# Nanobody design against a Nudix hydrolase domain-containing protein

The target is a Nudix hydrolase domain-containing protein, possibly one domain of a longer chain, and the binder is a nanobody (VHH).

Target sequence: MYPRAKAFGIAIHHGRLLVQEYHTGDETYYRPLGGSIELGEKSAHTVIREFQEELHTEVEITNYLGCLENIFHLDGEIGHEIIQLYSLRLLDTSLYEMEKMNIQDEQTVSYAKWIPITAFIQKEKVLYPDGILNYIQKKKDEIL

Starting nanobody: EVQLVESGGGLVQAGGSLRLSCVASGITIDEAAMAWYRQPPGNERDWVATIDEPKITYADSVKGRFTVSRDNAKNTLYLQMNSLEPEDTATYYCWDIEELIWGQGTLVTVSS

Folding the sequences together gives this model.
């Protein structure tokens, strides 16, 4: 088993973060949009591809935010992700006005949402991976 | 130019009090979601408090000792710090969450 290589896109609008909503049992948690880096694919292109596939929007990558290592335990097994983080702007500007967006998936209906960053800071809502708020807290010129 | 400028830090003995100010210029902070963070020497920034009216929330380590307030006429966010402990020693920053703007910080040193 090897660490999984992932790339996530960080979009922020008026203090809200674009995230995908997940459910496990009775728990709800959130992650930025993105996905697995495919063989031969640069991670910035992963983000562009995933946003086109999931939200049907082109994006402009605005900055590289860094690499987050996510190591966790789930059901007695070690989870390990190496995550490249990028900030971006959505080129389909209508998405900035939607409270809930359908994510296209073959077997699952899921949603992307704009969630206030304060909700994650105050732990009212759960944001994964752990530590991602540190990357979001960068200065405006590095994120927007 | 939009800026947040913290002031009011300094050296204080354990058990003492300080009031920090965060003055905004180039932007109005009325009703804005704002936060106080602190960075102890050699450590990461730690969350202290958030104001997102009508809600004000505090980290467990400062509840009952620290109070956030805002004076809209002065475009200023305050952090009143009472019963200070040496563990409160840090550089304190204010953050405008909506605009993603940090202040430059003000150093608080609490001696025993």
């Amino acid at each position: 088993m090897y660490p999984r290589a992932k790339a996530f896109g960080i979009a922020i609008h008026h203090g809200r973060l674009l995230v995908q909503e997940y459910h496990t049992g009775d728990e709800t948690y959130y992650r930025p949009l993105g996905g697995s880096i495919e063989l031969g694919e640069k991670s910035a292109h992963t983000v562009i591809r995933e946003f086109q596939e999931e939200l049907h929007t082109e994006v402009e990558i605005t900055n590289y935010l860094g690499c987050l290592e996510n190591i966790f335990h789930l059901d007695g097994e070690i989870g390990h992700e190496i995550i490249q983080l990028y900030s971006l702007r959505l080129l389909d500007t209508s998405l900035y006005e939607m409270e809930k967006m359908n994510i296209q998936d073959e077997q699952t209906v899921s949603y992307a949402k704009w969630i206030p960053i304060t909700a994650f800071i105050q732990k009212e809502k759960v944001l994964y991976p752990d530590g991602i708020l540190n990357y979001i807290q960068k200065k405006k010129d590095e994120i927007l | 130019e939009v800026q947040l400028v913290e002031s009011g830090g300094g050296l204080v003995q354990a058990g003492g009090s300080l009031r920090l100010s965060c003055v905004a210029s180039g932007i109005t902070i009325d009703e804005a979601a704002m936060a106080w963070y602190r960075q102890p020497p050699g450590n990461e920034r730690d969350w202290v408090a958030t104001i997102d009216e009508p809600k004000i929330t505090y980290a467990d380590s400062v509840k009952g000792r620290f109070t956030v307030s805002r004076d809209n006429a002065k475009n200023t966010l305050y952090l009143q710090m009472n019963s200070l402990e040496p563990e409160d020693t840090a550089t304190y920053y204010c953050w405008d969450i909506e605009e993603l703007i940090w202040g430059q910080g003000t150093l608080v040193t609490v001696s025993s």

Both chains are numbered sequentially, without an antibody numbering scheme. All structures and effects here come from a predictive model, and real binding may differ.

The target's site combines helical residues (I117, T118, I121, Q122, I136, Q137, K140, I143), the strand residue I12, and loop residues including H14, G15 and L144. The starting binder meets it with CDR2, CDR3 and framework residues Y37, W47 and W102. Each step mutates the incumbent, the best design so far, and is compared with it.

## Step 1: T50→S and E99→A

Combining T50→S in CDR2 with E99→A in CDR3 is predicted to diminish binding sharply. In the incumbent, binder T50 rests against target T118, and binder E99 forms a salt bridge with target K140. Serine gives up a methyl group and alanine removes the charge. The variant cannot be placed reliably, and either loss could be responsible.

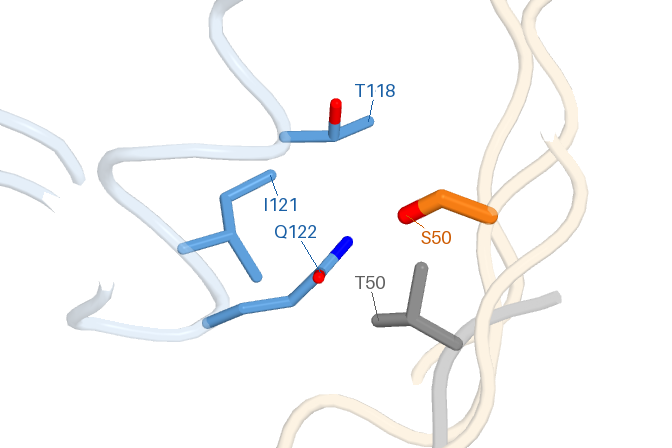
Binder T50→S near target T118, I121 and Q122, with the old side chain gray, the new one orange and target residues blue. These views use one predicted model apiece and draw its polar contacts as dashes; a bond that most other predictions lack is treated as absent in the text.

## Step 2: E98→H, E99→D and L100→Y

With E98→H, E99→D and L100→Y in CDR3, the design is a far poorer predicted binder. Binder E98 originally touches target H14 and G15, while binder L100 nestles among target I12, K140, I143 and L144 and makes a backbone hydrogen bond with K140. Tyrosine may crowd that largely hydrophobic pocket, and aspartate shortens the reach toward K140, but no dependable pose emerges to distinguish these explanations.

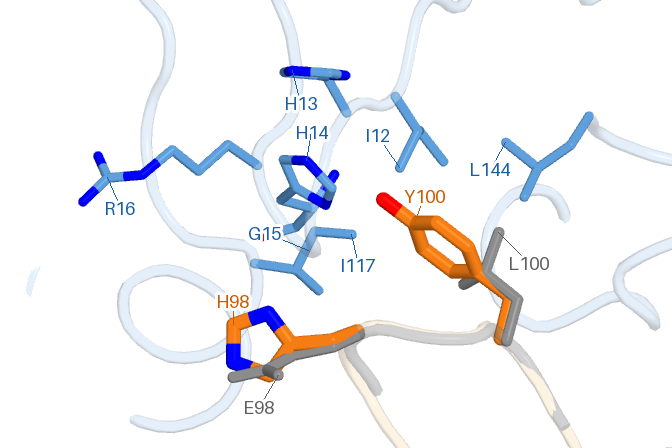
Binder L100→Y and E98→H overlaid on the earlier pose, near target I12, H14, G15, I117 and L144.

## Step 3: D52→E, T57→N and E98→Y

D52→E and T57→N in CDR2, together with E98→Y in CDR3, are expected to enhance affinity. Each keeps its partners: binder E52 hydrogen-bonds to target T118, binder N57 hydrogen-bonds to target Q122, and binder Y98 lies against target H14 and G15.

Target Q122 also gains packing from binder W47 and a hydrogen bond from binder T50, although the salt bridge between binder K55 and target E124 disappears. Fuller engagement of Q122 or the broad tyrosine ring may help, but no single mutation can take the credit. All three carry forward.

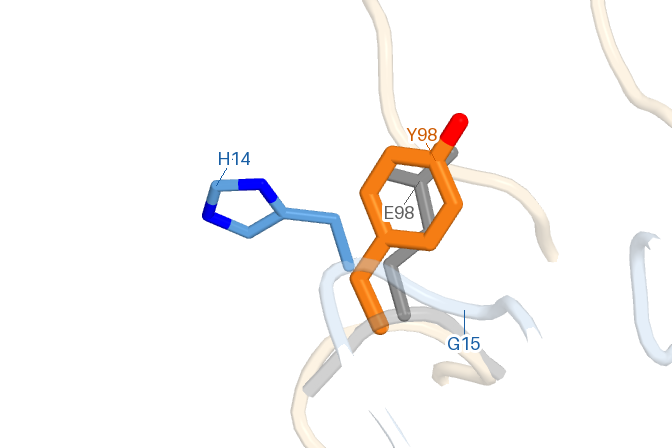
Binder E98→Y beside target H14 and G15.

## Step 4: L100→K

On its own, L100→K is expected to reduce affinity greatly. The binder's leucine sits among target I12, I143 and L144, next to target K140. Lysine would bring a positive charge into hydrophobic surroundings bordered by another positive charge, which plausibly explains why the model finds no convincing complex.

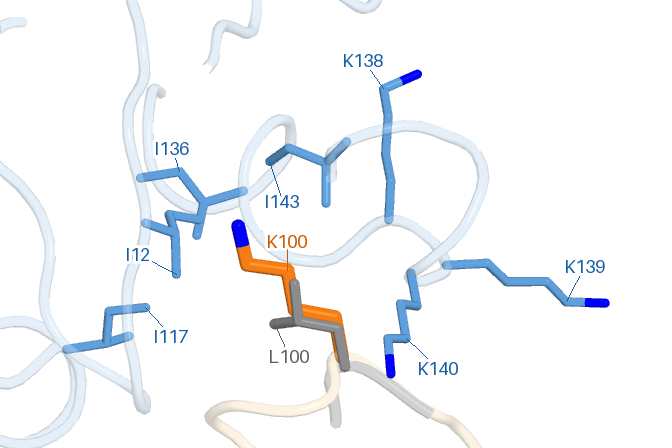
Binder L100→K overlaid on the earlier pose, near target I12, I136, K140 and I143.

## Step 5: I97→L, Y98→N and E99→G

A much poorer predicted binder results from I97→L, Y98→N and E99→G. These CDR3 mutations reshape the side chain touching target I117, remove the ring beside target H14 and G15, and delete the acid paired with target K140. Glycine may also loosen the loop. The binding mode becomes uncertain, and the effects cannot be separated.

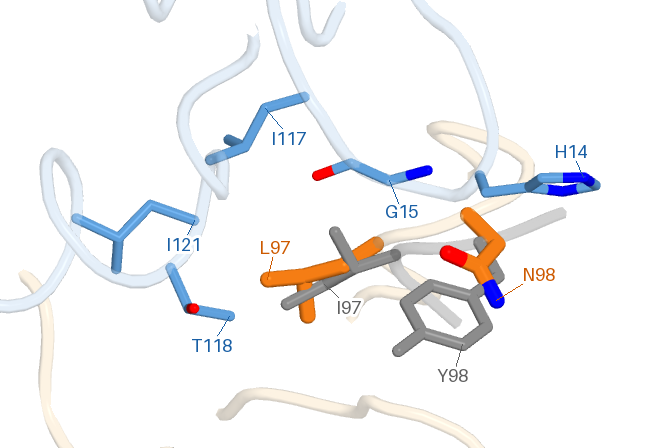
Binder I97→L and Y98→N near target H14, G15, I117, T118 and I121.

## Step 6: E52→D, E99→I and L100→F

Together, E52→D, E99→I and L100→F are predicted to diminish binding severely, and no trustworthy pose remains. Aspartate at binder position 52 already hydrogen-bonded to target T118 in the starting design, so suspicion falls more on CDR3. There, isoleucine cannot form the salt bridge to target K140, and phenylalanine puts a rigid ring in the leucine's pocket.

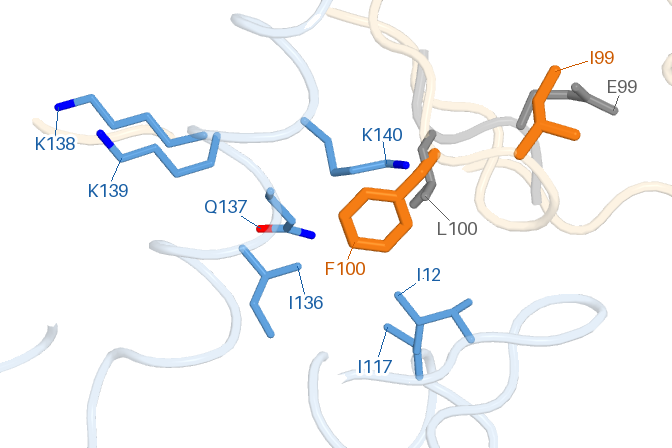
Binder L100→F and E99→I near target I12, I136, Q137 and K140.

## Step 7: N57→T

Reverting N57→T makes a far poorer predicted binder. The binder's asparagine packs and hydrogen-bonds with target Q122, whereas the variant has no reliable placement. Threonine made the same kinds of contact in the starting design, so contacts alone do not explain the drop. Asparagine's value may depend on the mutations that arrived with it.

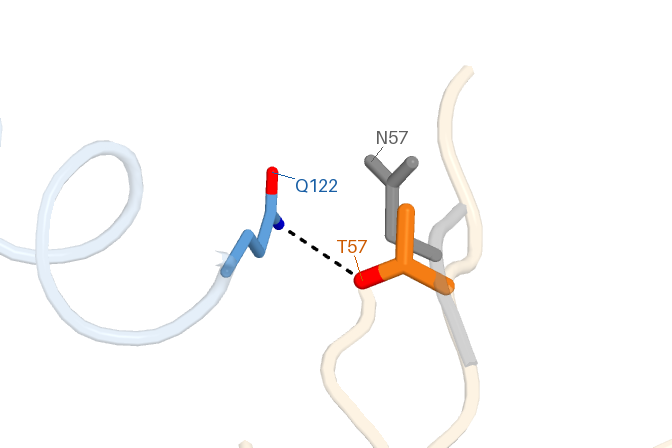
Binder N57→T beside target Q122.

## Step 8: E52→Y, Y98→I and L100→M

Affinity is expected to fall steeply with E52→Y, Y98→I and L100→M. A bulky ring replaces the acid bonded to target T118, a branched side chain replaces the ring against target H14 and G15, and flexible methionine replaces the leucine beside target I143 and L144. Without a credible pose, the cause stays open.

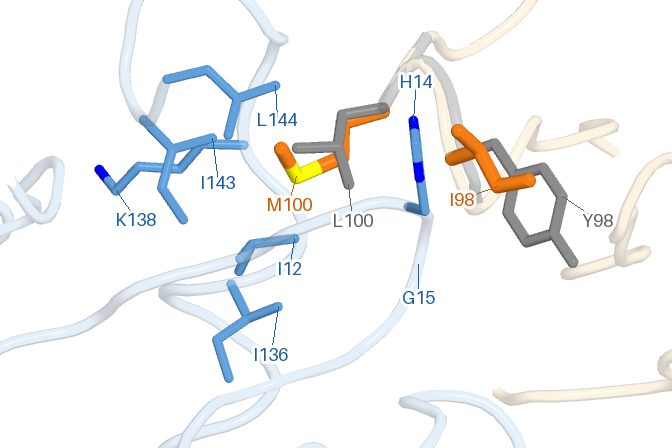
Binder L100→M and Y98→I overlaid on the earlier pose, near target I12, H14, G15, I143 and L144.

## Step 9: A32→S and I56→A

A32→S in CDR1 and I56→A in CDR2 are predicted to boost binding. Neither position touches the target consistently, before or after, and binder E52 loses its packing against target T118. The contacts do not account for the gain, which might reflect how the binder's loops settle. Both mutations join the incumbent.

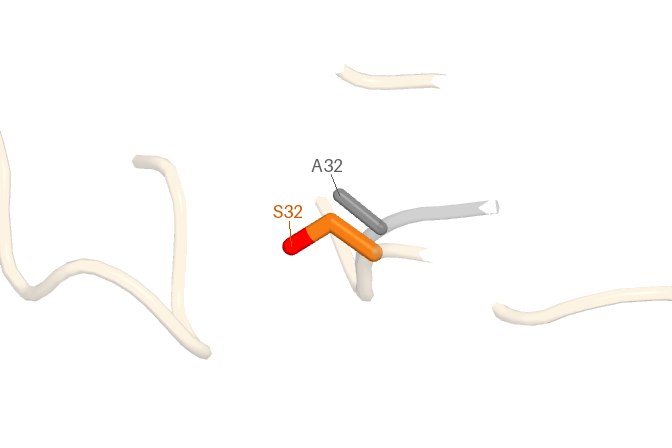
Binder A32→S, with no target residue close enough to be drawn.

## Step 10: L100→M

Tested alone, L100→M yields a poorer predicted binder. The binder's leucine touches target I12, K140, I143 and L144, but methionine trades all of these for target I136. Hydrophobicity is apparently not enough here, and leucine's compact, branched shape probably fits the pocket better.

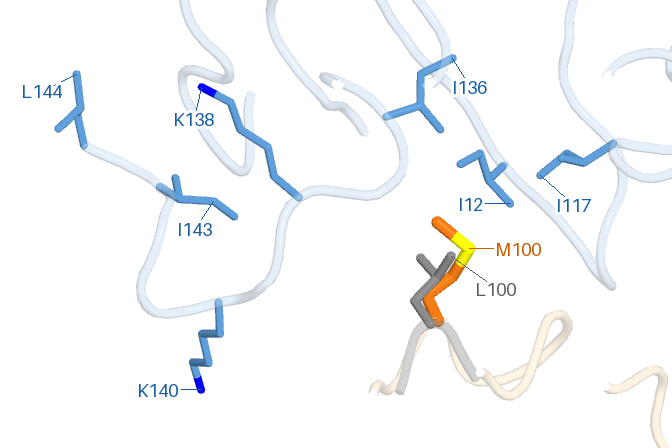
Binder L100→M among target I12, I136, K140, I143 and L144.

## Step 11: L100→E

L100→E is expected to reduce affinity by a wide margin. Although target K140 could in principle pair with an acid, the model cannot settle on a complex. Burying a charge of either sign near target I12, I143 and L144 appears costly.

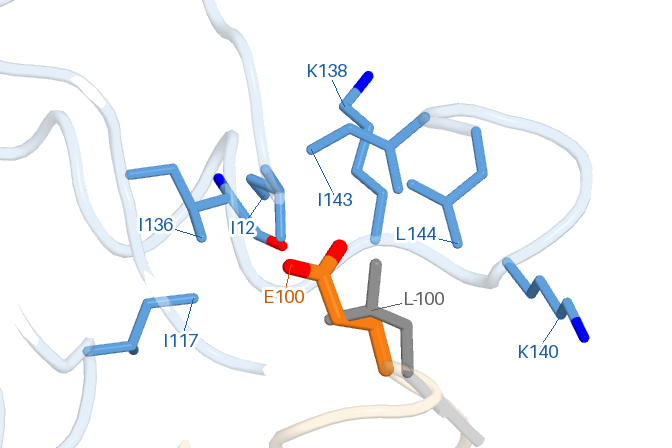
Binder L100→E overlaid on the earlier pose, near target I12, K140, I143 and L144.

## Step 12: T50→Y and I101→M

Pairing T50→Y in CDR2 with I101→M in CDR3 is predicted to diminish binding drastically. Binder T50 hydrogen-bonds to target Q122, while binder I101 only grazes target K140. A large ring displacing the small hydroxyl side chain seems the likelier problem, but the variant's pose is too uncertain to confirm this.

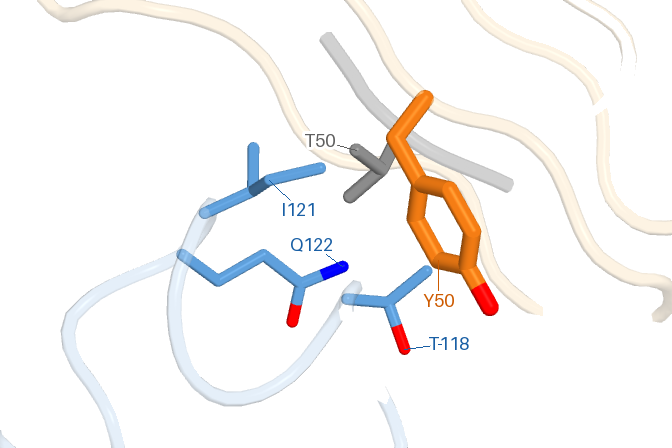
Binder T50→Y near target T118, I121 and Q122.

## Step 13: I97→V

Trimming one carbon with I97→V gives a better predicted binder. The isoleucine touches target I117, whereas valine reaches both I117 and T118, and binder W95 now meets I117 too. The smaller hydrophobic side chain may let CDR3 seat more snugly against this helix. V97 carries forward.

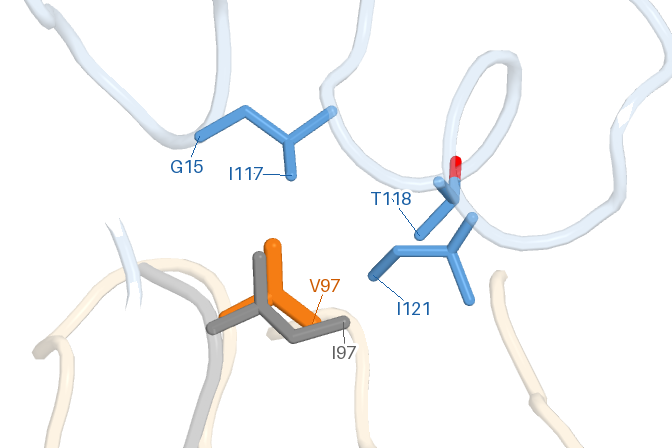
Binder I97→V near target G15, I117, T118 and I121.

## Step 14: Y98→I and L100→F

Y98→I with L100→F is expected to reduce affinity substantially. Binder F100 keeps the leucine's contacts with target K140, I143 and L144, adds target I12, I117 and I136, and makes a backbone hydrogen bond to K140.

However, binder I98 retains only target H14, binder W95 and V97 lose target I117, and binder W102 loses its hydrogen bond to the backbone of target Q137. The phenyl ring may be displacing its neighbors, though the missing tyrosine could matter as well. More contacts at one position need not improve the whole interface.

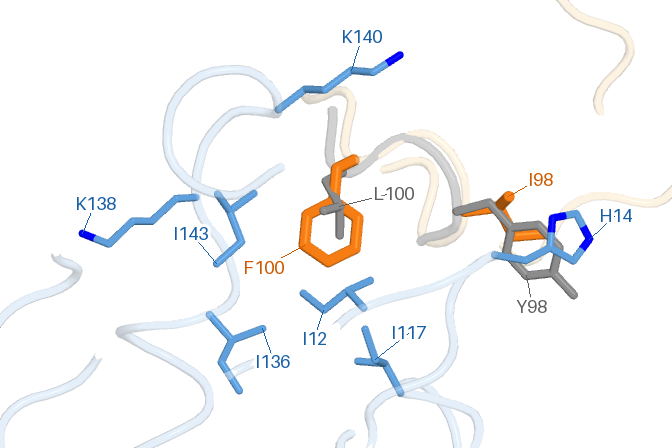
Binder L100→F and Y98→I near target I12, H14, I117, I136, K140 and I143.

## Step 15: V97→N

With V97→N, the design becomes a much poorer predicted binder. Asparagine still touches target T118 and hydrogen-bonds to the backbone of target G15, but it gives up target I117. Binder Y37 gains target I121, while binder W95, Y98 and T50 lose packing against target I117, G15 and Q122, respectively. The new polar bond seems a poor trade for hydrophobic fit.

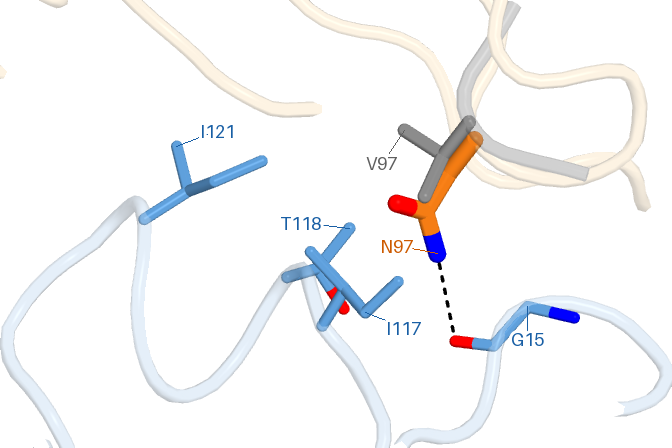
Binder V97→N near target G15, I117, T118 and I121.

## Step 16: D30→E and E99→T

D30→E in CDR1 and E99→T in CDR3 leave predicted binding about the same and are not kept. Binder position 30 has no stable target contact either way. T99 gives up the salt bridge to target K140, binder L100 loses target I143 and L144, and binder W95 loses target I117. Target K139 gains packing from binder W102 but also lies near the like charge of binder R45.

It is unclear why these losses cost so little. The salt bridge appears dispensable here, which cautions against blaming position 99 alone for earlier declines.

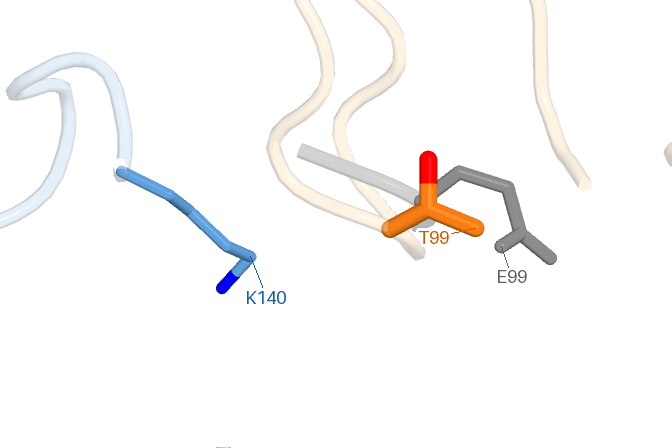
Binder E99→T beside target K140.

## Step 17: E52→Q

E52→Q is predicted to diminish binding markedly. Glutamine preserves the binder's hydrogen bond to target T118, so the contacts offer no explanation. The negative charge may matter, perhaps because a carboxylate accepts that bond more strongly than an amide does.

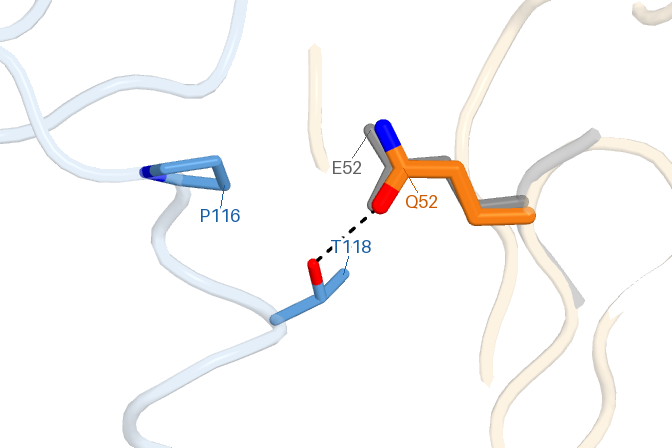
Binder E52→Q near target P116 and T118.

## What this target wants from a binder

The best design comes from step 13 and carries A32→S, D52→E, I56→A, T57→N, I97→V and E98→Y. It is a far better predicted binder than the start, although its modelled interface is only moderately confident.

Final nanobody: EVQLVESGGGLVQAGGSLRLSCVASGITIDESAMAWYRQPPGNERDWVATIEEPKANYADSVKGRFTVSRDNAKNTLYLQMNSLEPEDTATYYCWDVYELIWGQGTLVTVSS

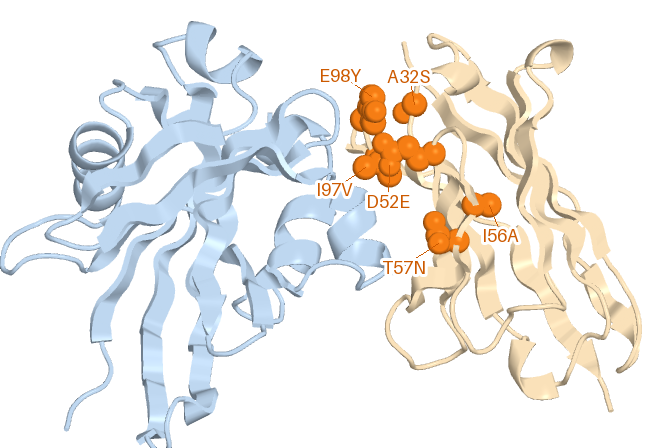
The final complex, with the target pale blue, the binder pale orange and side chains that differ from the start as orange spheres.

In CDR3, the predictions favor shape-matched hydrophobic residues: a small valine at 97 against target I117 and T118, and leucine at 100 against target K140, I143 and L144. Binder Y98 covers target H14 and G15, though its contribution is never isolated. Binder E99 pairs with target K140 but seems replaceable in at least one setting.

In CDR2, they favor polar partners: an acid at 52 for target T118, and N57 with the small T50 for target Q122. Around these, binder W47 and W95 pack against target I121, while binder Y37 and W102 hydrogen-bond to target Q137. These four are never mutated, so their importance is inferred from contacts alone.

The predictions argue against a charge or methionine at binder position 100, asparagine at 97, glutamine at 52, and a return to threonine at 57 in this background. Aromatic rings at 50, 52 or 100 also accompany poorer predicted binding, though only in combination with other mutations.